# Substitutions in a minibinder against a bacterial rubrerythrin domain

A single tryptophan sat at this helical binding site, among a methionine, several other hydrophobic side chains and many glutamates. The site belonged to a bacterial rubrerythrin diiron-binding domain-containing protein. Every structure and binding outcome here came from computation, and nothing was measured.

Target sequence: MLEQEQVDYLNLLIENELAVGRLYEAYAKKSESKSDFWMKLFAEEKEHAEWIMLLSEEVDRKDMVLKKGSVSKTEIQESIDETQKELDRFLSSKINHISHKEQLLVALKKEKSLLEREFFSFFETSSSELKVLLEKLKKETTLHKERIEEELEGEENK

Starting 71-residue minibinder: MEEDKEVAEEVKKELEKFNGNSEIVRNIFKDDSNPKAAKIILRYIRIFKKYGIEDKEGVERFFRLLEVLLK

Predicted structure:
């Protein structure tokens, strides 16, 4: 497989994490009482982008293979574009009426989509260190979903 | 090469905007012949800036991770 194809793929995954992070940062900056919740998610999305960037450096040096039949570059680009449209919608609101609950529902849909698309399962490697990193990325997405679900429960009990 | 030197100069400029005479700038360039680290740091800065993210702590964290990778 061509190295450029893998590089393009990894760059799109990096950009996807940053697009999601930017959305969470925007929620944090406009929130009066929930800024810390969103800032923690933003910080974690930045870390995920950094981990994928480190993975891309390992692709140049070690046996790491992108599986055939993985999520297409077009699907990753669609995810980025969907996230950017939501960010644009949020920032263009004349009044800050997109509620914390609505923000949580958007975020939950996004995190569930990431899990269903299995973006992080498409790489195979013989490196035990890289396997641990890939598994950590998948677990972190599951943890994000669970935290958002817990926060939604808190909103519903008010 | 000339390309590597240009990259290193650009990284120094970008990092000085964040830190001035910071420890990060000194650590990255304590060996002037380390063009690979400069390229990777510049890539980090450019991609994160594309998404409007400029974060001193993030650059420091990534540099520390990079030191482990490149040793």
């Amino acid at each position: 497989m061509l190295e450029q194809e893998q590089v393009d793929y990894l760059n799109l995954l990096i950009e996807n994490e940053l697009a999601v992070g930017r959305l969470y940062e925007a929620y944090a900056k406009k929130s009066e009482s929930k800024s810390d919740f969103w800032m923690k998610l933003f910080a974690e999305e930045k870390e995920h982008a950094e981990w994928i960037m480190l993975l891309s450096e390992e692709v140049d040096r070690k046996d790491m293979v992108l599986k055939k039949g993985s999520v297409s570059k077009t699907e990753i680009q669609e995810s980025i574009d969907e996230t950017q449209k939501e960010l644009d919608r949020f920032l263009s609101s004349k009044i800050n009426h997109i509620s914390h609950k609505e923000q949580l529902l958007v975020a939950l849909k996004k995190e569930k989509s990431l899990l269903e698309r299995e973006f992080f399962s498409f790489f195979e490697t013989s490196s035990s260190e890289l396997k641990v990193l890939l598994e950590k990325l998948k677990k972190e997405t599951t943890l994000h979903k669970e935290r958002i679900e817990e926060e939604l429960e808190g909103e519903e009990n008010k | 090469m000339e390309e590597d030197k240009e990259v290193a100069e650009e990284v120094k400029k970008e990092l000085e905007k964040f830190n001035g005479n910071s420890e990060i700038v000194r650590n990255i360039f304590k060996d002037d012949s380390n063009p690979k680290a400069a390229k990777i740091i510049l890539r980090y800065i450019r991609i994160f800036k594309k998404y409007g993210i400029e974060d001193k702590e993030g650059v420091e964290r990534f540099f520390r991770l990079l030191e482990v990778l490149l040793k």

The binder met the target through helices 3 and 4 and the loop between them. Each round modified the parent sequence, meaning the best design up to that point.

## Round 1: tyrosine 44 to histidine

Changing tyrosine 44 to histidine raised predicted affinity, and the substitution was kept. On helix 3, the tyrosine had rested against target Met53. Histidine preserved that contact and hydrogen-bonded to target Glu50, suggesting that a smaller polar ring suited this boundary between hydrophobic and acidic surface.

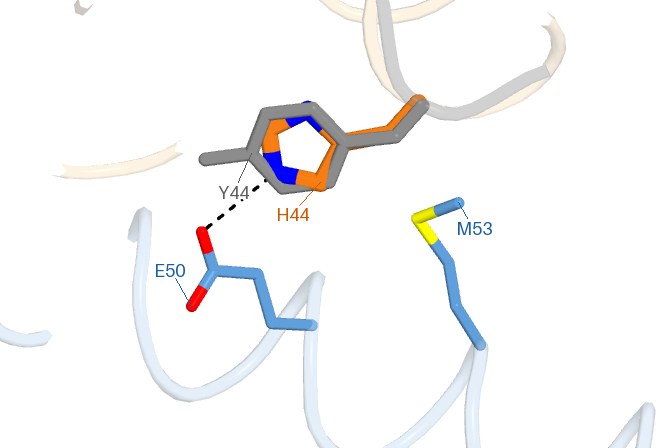
Tyrosine 44 to histidine beside target Glu50 and Met53, with the old side chain gray, the new one orange and target residues blue. Here and below, any dashes link polar atoms that lie close in one sampled model; the discussion ignores those that don't recur across predictions.

## Round 2: leucine 65 to lysine, leucine 69 to phenylalanine

This variant's affinity was estimated to be higher than the parent sequence's, and both helix 4 substitutions were carried forward. Position 65 traded packing against target Leu54 for salt bridges to Glu47 and Glu50. Phe69 still touched target Leu54 and Glu58 and now reached Trp51. Charge pairing, aromatic packing or both could have helped.

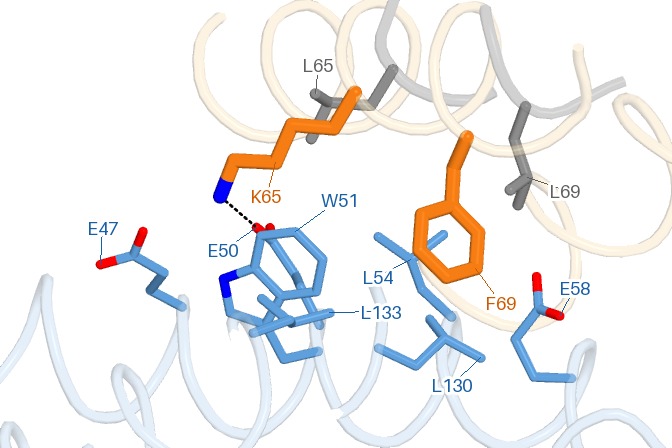
Leucine 65 to lysine and leucine 69 to phenylalanine, with target Glu47, Glu50, Trp51, Leu54 and Glu58.

## Round 3: phenylalanine 62 to tryptophan

With tryptophan at 62, the binder was predicted to bind far more weakly than the parent sequence, which was retained. On helix 4, Phe62 had spanned target Glu50, Met53 and Leu54. Tryptophan missed Leu54, and binder His44 lost its hydrogen bond, so the larger ring probably disturbed the local fit.

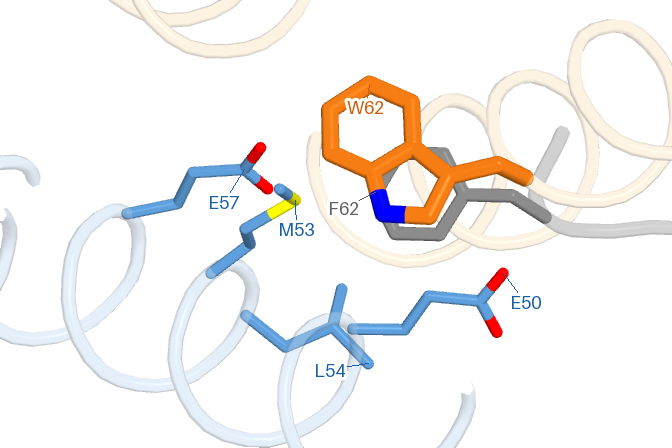
Phenylalanine 62 to tryptophan, with target Glu50, Met53, Leu54 and Glu57.

## Round 4: lysine 50 to arginine

Introducing arginine at 50 was expected to make binding much weaker, and it was dropped. Lys50 on helix 3 had formed a salt bridge with target Glu15. Despite the conserved charge, the variant could not be placed reliably on the target, a result the contacts did not explain.

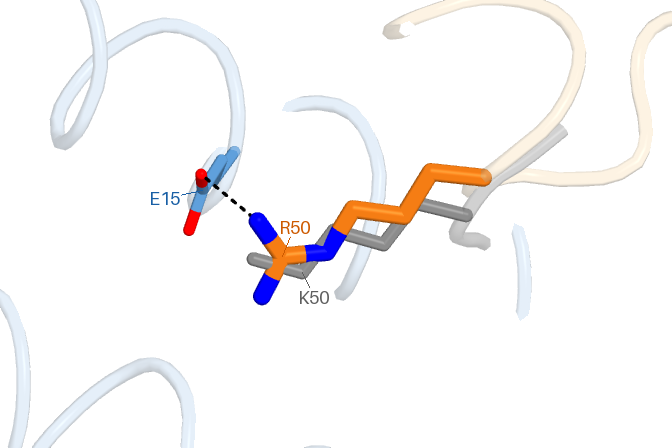
Lysine 50 to arginine, with target Glu15.

## Round 5: leucine 66 to phenylalanine

The computed verdict on leucine 66 to phenylalanine was neutral, so leucine stayed. Both side chains leaned from helix 4 onto target Leu54, and the added bulk found no new partner.

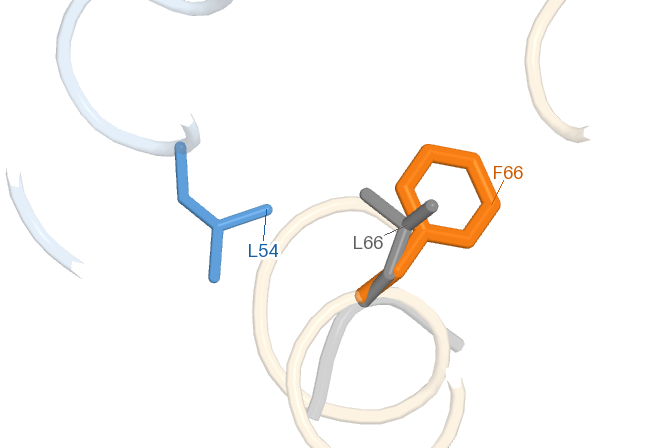
Leucine 66 to phenylalanine, with target Leu54.

## Round 6: glycine 52 to lysine

Changing glycine 52 to lysine sharply lowered predicted affinity, and glycine stayed. This loop residue had only grazed target Arg22 and Glu25, yet the variant gave no dependable complex. The turn may have needed a backbone shape that glycine adopts most easily.

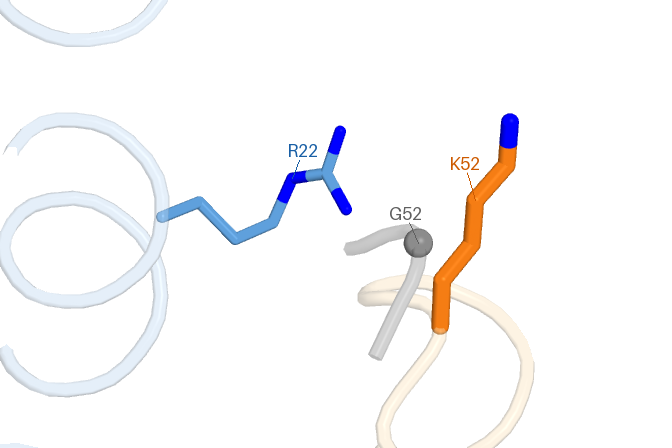
Glycine 52 to lysine, with target Arg22.

## Round 7: tyrosine 51 to methionine

The methionine variant's estimated affinity was far below the parent sequence's, and it was discarded. Tyr51 on helix 3 had hydrogen-bonded to target Glu15 while contacting Leu18, Ala19 and Ile80. Methionine offered neither ring nor hydroxyl, perhaps explaining why no convincing binding mode emerged.

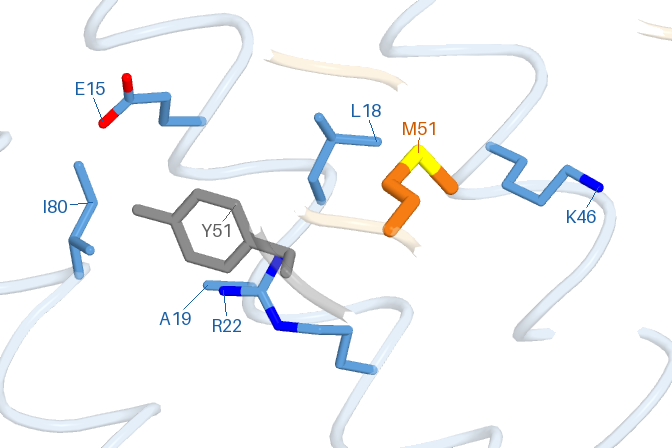
Tyrosine 51 to methionine, with target residues including Glu15, Leu18, Ala19 and Ile80.

## Round 8: glycine 52 to glutamine

With glutamine at 52, the binder was modelled as binding far more weakly, and the parent sequence stood. Its placement was again uncertain. A neutral side chain fared like lysine, pointing to loop geometry or crowding more than charge.

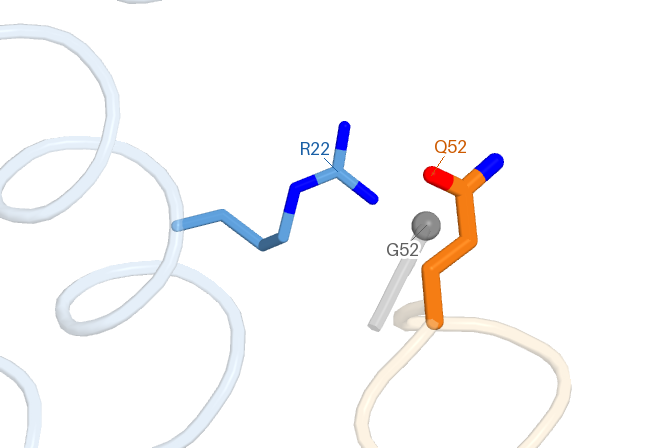
Glycine 52 to glutamine, with target Arg22.

## Round 9: leucine 66 to arginine, leucine 70 to aspartate

Adding this pair was expected to weaken binding, and neither was kept. Arg66 retained leucine's contact with target Leu54 and paired with Glu57, while Asp70 turned a marginal contact with target Arg61 into a salt bridge. Arg66 also approached that same arginine, and binder Lys36 lost its bridge to target Glu57, so repulsion and competition may have outweighed the new pairs.

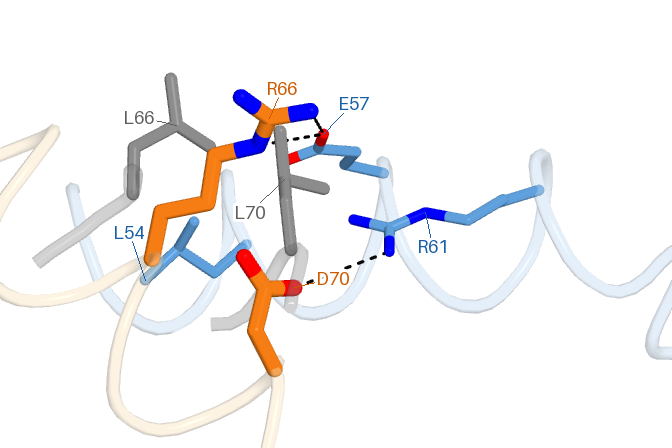
Leucine 66 to arginine and leucine 70 to aspartate, with target Leu54, Glu57 and Arg61.

## Round 10: isoleucine 47 to arginine

Isoleucine 47 to arginine was a computed gain and entered the parent sequence. From helix 3, isoleucine had covered target Ile14, Glu15 and Leu18. Arginine instead lay against target Met53 and hydrogen-bonded to Asn11 and Ser56, a span plausibly suited to its long chain and branched polar tip. The binder also shifted, bringing its Arg43 and His44 into polar contacts with target Glu57.

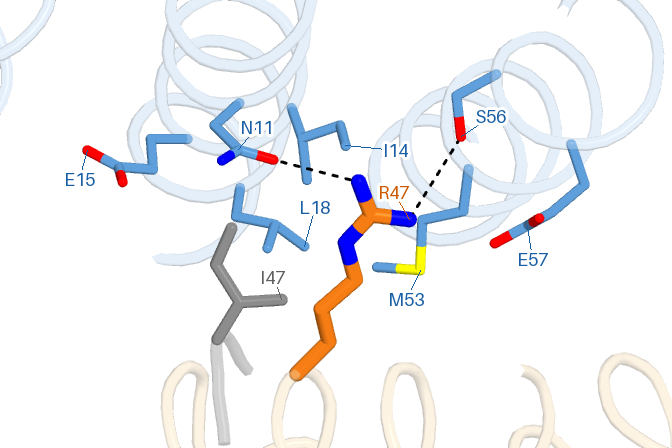
Isoleucine 47 to arginine, with target residues including Asn11, Ile14, Met53 and Ser56.

## Round 11: phenylalanine 62 to leucine

Changing phenylalanine 62 to leucine greatly lowered predicted affinity, and it was rejected. No reliable complex was obtained. Although hydrophobic, leucine may not have reproduced the flat ring's fit across target Glu50, Met53 and Leu54.

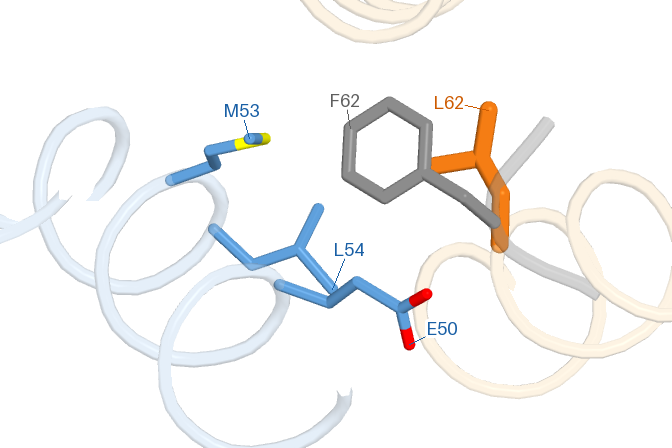
Phenylalanine 62 to leucine, with target Glu50, Met53 and Leu54.

## Round 12: lysine 36 to arginine, leucine 66 to isoleucine

This variant's affinity was estimated to be far lower than the parent sequence's, and both substitutions were dropped. Binder Lys36 by then had no stable partner, while Leu66 touched target Leu54. The variant had no trustworthy placement. Beta-branched isoleucine may have strained helix 4, but its effect was not isolated.

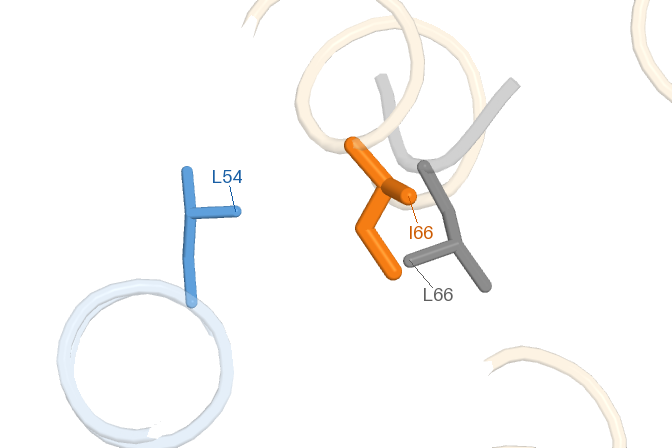
Leucine 66 to isoleucine, with target Leu54.

## Round 13: glutamate 10 to lysine, asparagine 27 to glutamate, isoleucine 53 to leucine

This binder was predicted to bind more strongly than the parent sequence, and all three substitutions were kept. In the loop, Leu53 held isoleucine's contact with target Leu18 and added Lys46, while binder Tyr51 regained its hydrogen bond to target Glu15. Positions 10 and 27, on helices 1 and 2, had no lasting target contact before or after, but could have contributed indirectly.

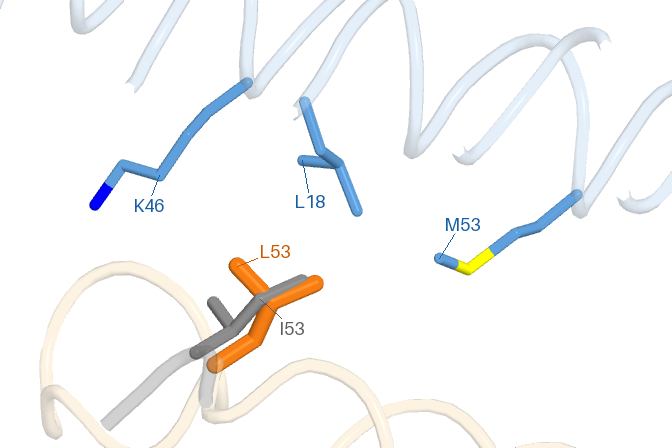
Isoleucine 53 to leucine, with target Leu18, Lys46 and Met53.

## Round 14: arginine 47 to lysine, phenylalanine 62 to serine

Together these substitutions were expected to make binding weaker, and neither was adopted. Lys47 stayed on target Met53 but lacked the hydrogen bonds to Asn11 and Ser56. Ser62 touched target Glu50 but no longer covered Met53 or Leu54. Either loss could have mattered, and the contacts left unclear why the pair cost less than leucine at 62 alone.

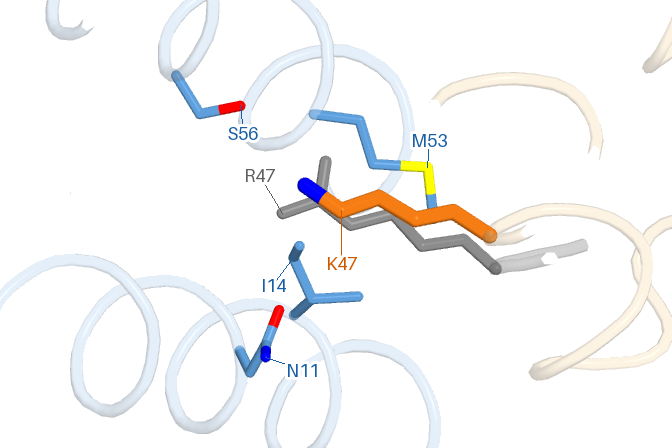
Arginine 47 to lysine, with target Asn11, Ile14, Met53 and Ser56.

## Round 15: lysine 71 to arginine

The predicted verdict on lysine 71 to arginine was neutral, and lysine remained. Neither side chain at the binder's C-terminus engaged the target consistently.

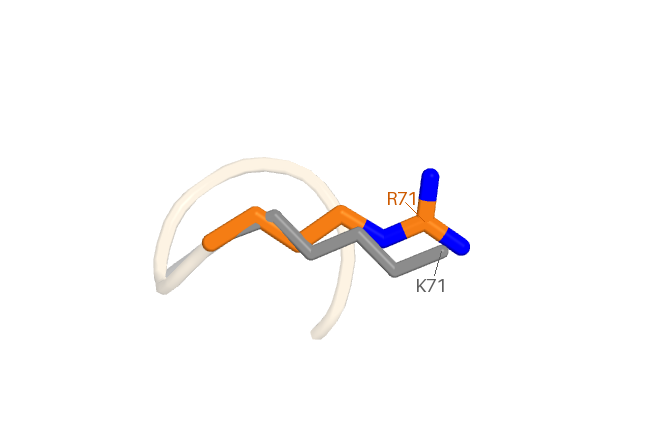
Lysine 71 to arginine, with no target residue near enough to draw.

## Round 16: histidine 44 to phenylalanine, tyrosine 51 to tryptophan, phenylalanine 62 to tyrosine

These substitutions steeply lowered modelled affinity and were discarded. All three original rings had touched target Met53, with His44 and Tyr51 also hydrogen-bonding to target Glu57 and Glu15, respectively. The variant could not be positioned with confidence. Lost hydrogen bonds and added bulk were both plausible causes.

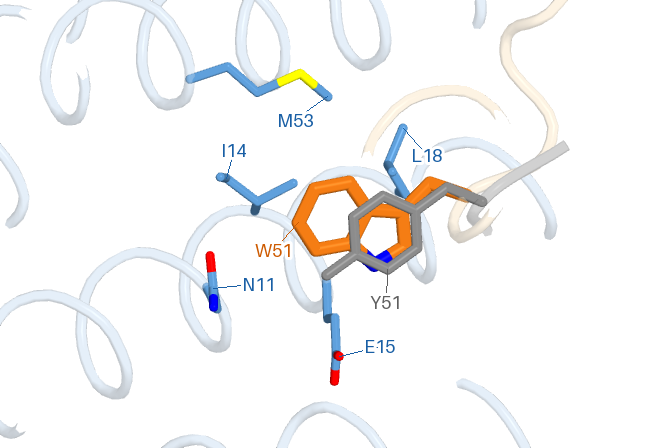
Tyrosine 51 to tryptophan, with target Asn11, Ile14, Glu15, Leu18 and Met53.

## Round 17: arginine 47 to tyrosine

The tyrosine variant's estimated affinity was much lower than the parent sequence's, so arginine stayed. Tyr47 still reached target Asn11 and Met53 but not Ser56. Removing a positive charge near so acidic a surface probably added to the cost.

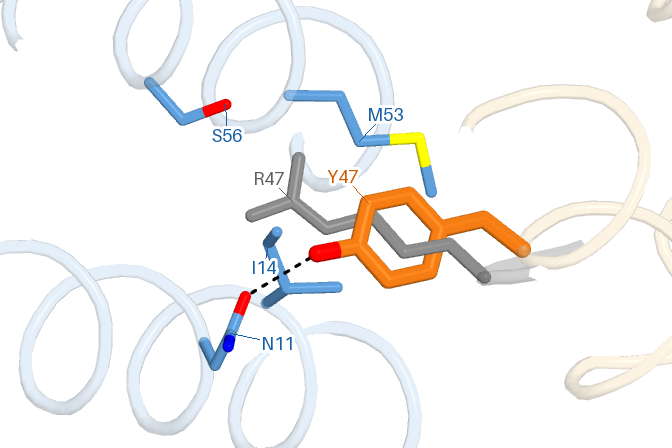
Arginine 47 to tyrosine, with target Asn11, Ile14, Met53 and Ser56.

## Round 18: glycine 58 to threonine

With threonine at 58, the binder was predicted to bind about as strongly as the parent sequence, which stood. The helix 4 glycine had only brushed target Glu50. Threonine hydrogen-bonded to target Lys46, perhaps merely replacing bonds to water.

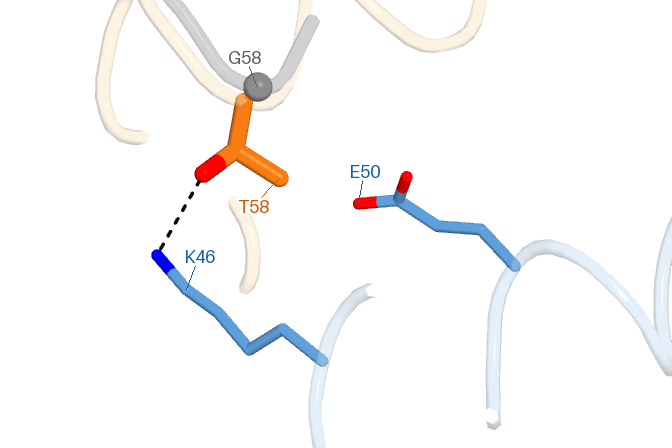
Glycine 58 to threonine, with target Lys46 and Glu50.

## Round 19: lysine 36 to arginine, arginine 47 to tyrosine

Adding these substitutions was expected to weaken binding, and they were not kept. The binder shifted, and previously unpaired position 36 formed a salt bridge with target Glu57, though close to the target's like-charged Arg61. Tyr47 kept a bond to target Asn11 but left Met53 and Ser56 for Ile14 and Glu15. Binder Arg43 and His44 both lost target Glu57, and their new contacts apparently did not compensate.

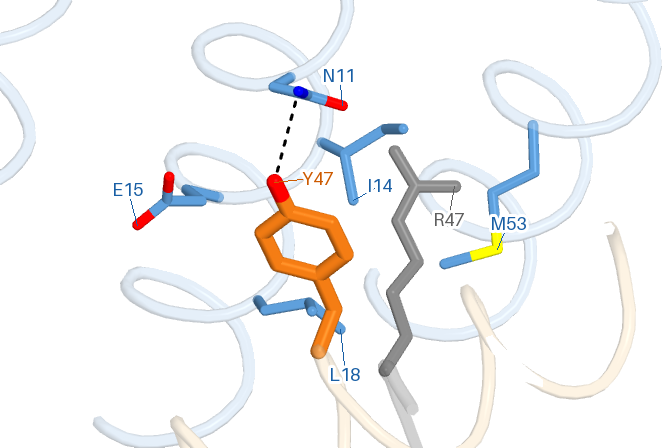
Arginine 47 to tyrosine, with the old binder overlaid on the new pose beside target Asn11, Ile14, Glu15, Leu18 and Met53.

## The resulting design and the target's preferences

The best design came from round 13 and was predicted to bind far better than the start. It carried the new residues Lys10, Glu27, His44, Arg47, Leu53, Lys65 and Phe69.

Final sequence: MEEDKEVAEKVKKELEKFNGNSEIVREIFKDDSNPKAAKIILRHIRRFKKYGLEDKEGVERFFRKLEVFLK

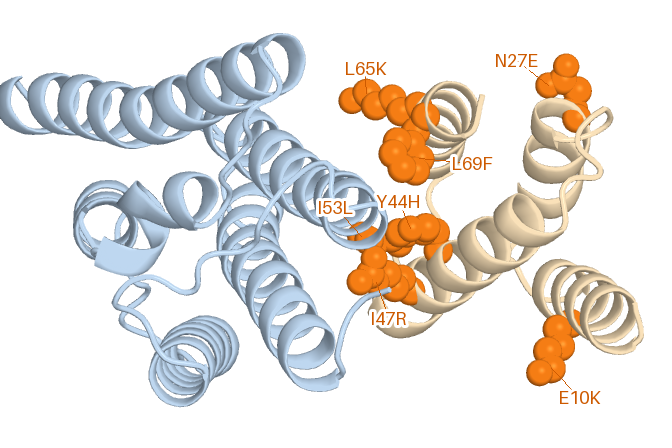
The final complex, with the target pale blue, the binder pale orange and side chains differing from the start as orange spheres.

The predictions favored close packing over target Met53 and Leu54, with phenylalanine at binder position 62 and leucine sufficient at 66. Target Leu18 was covered by binder Leu53 and Tyr51, the latter also hydrogen-bonding to target Glu15. Beside these, side chains that could both pack and hydrogen-bond did best: histidine at 44 for target Glu57, and arginine at 47 for target Asn11 and Ser56. Binder Lys65 and Phe69 were favored as a pair, although Lys65 ended up against target Trp51 and Leu54 without its earlier salt bridges. Binder Arg43, Asp55 and Arg61, never varied, supplied opposite charges to target Glu57, Lys46 and Glu50, respectively.

The predictions argued against resizing binder Phe62, replacing Tyr51 or Arg47, giving Gly52 a long side chain, or assuming that a conservative swap such as lysine 50 to arginine was safe. They also suggested avoiding new salt bridges that bring like charges together or displace existing pairs.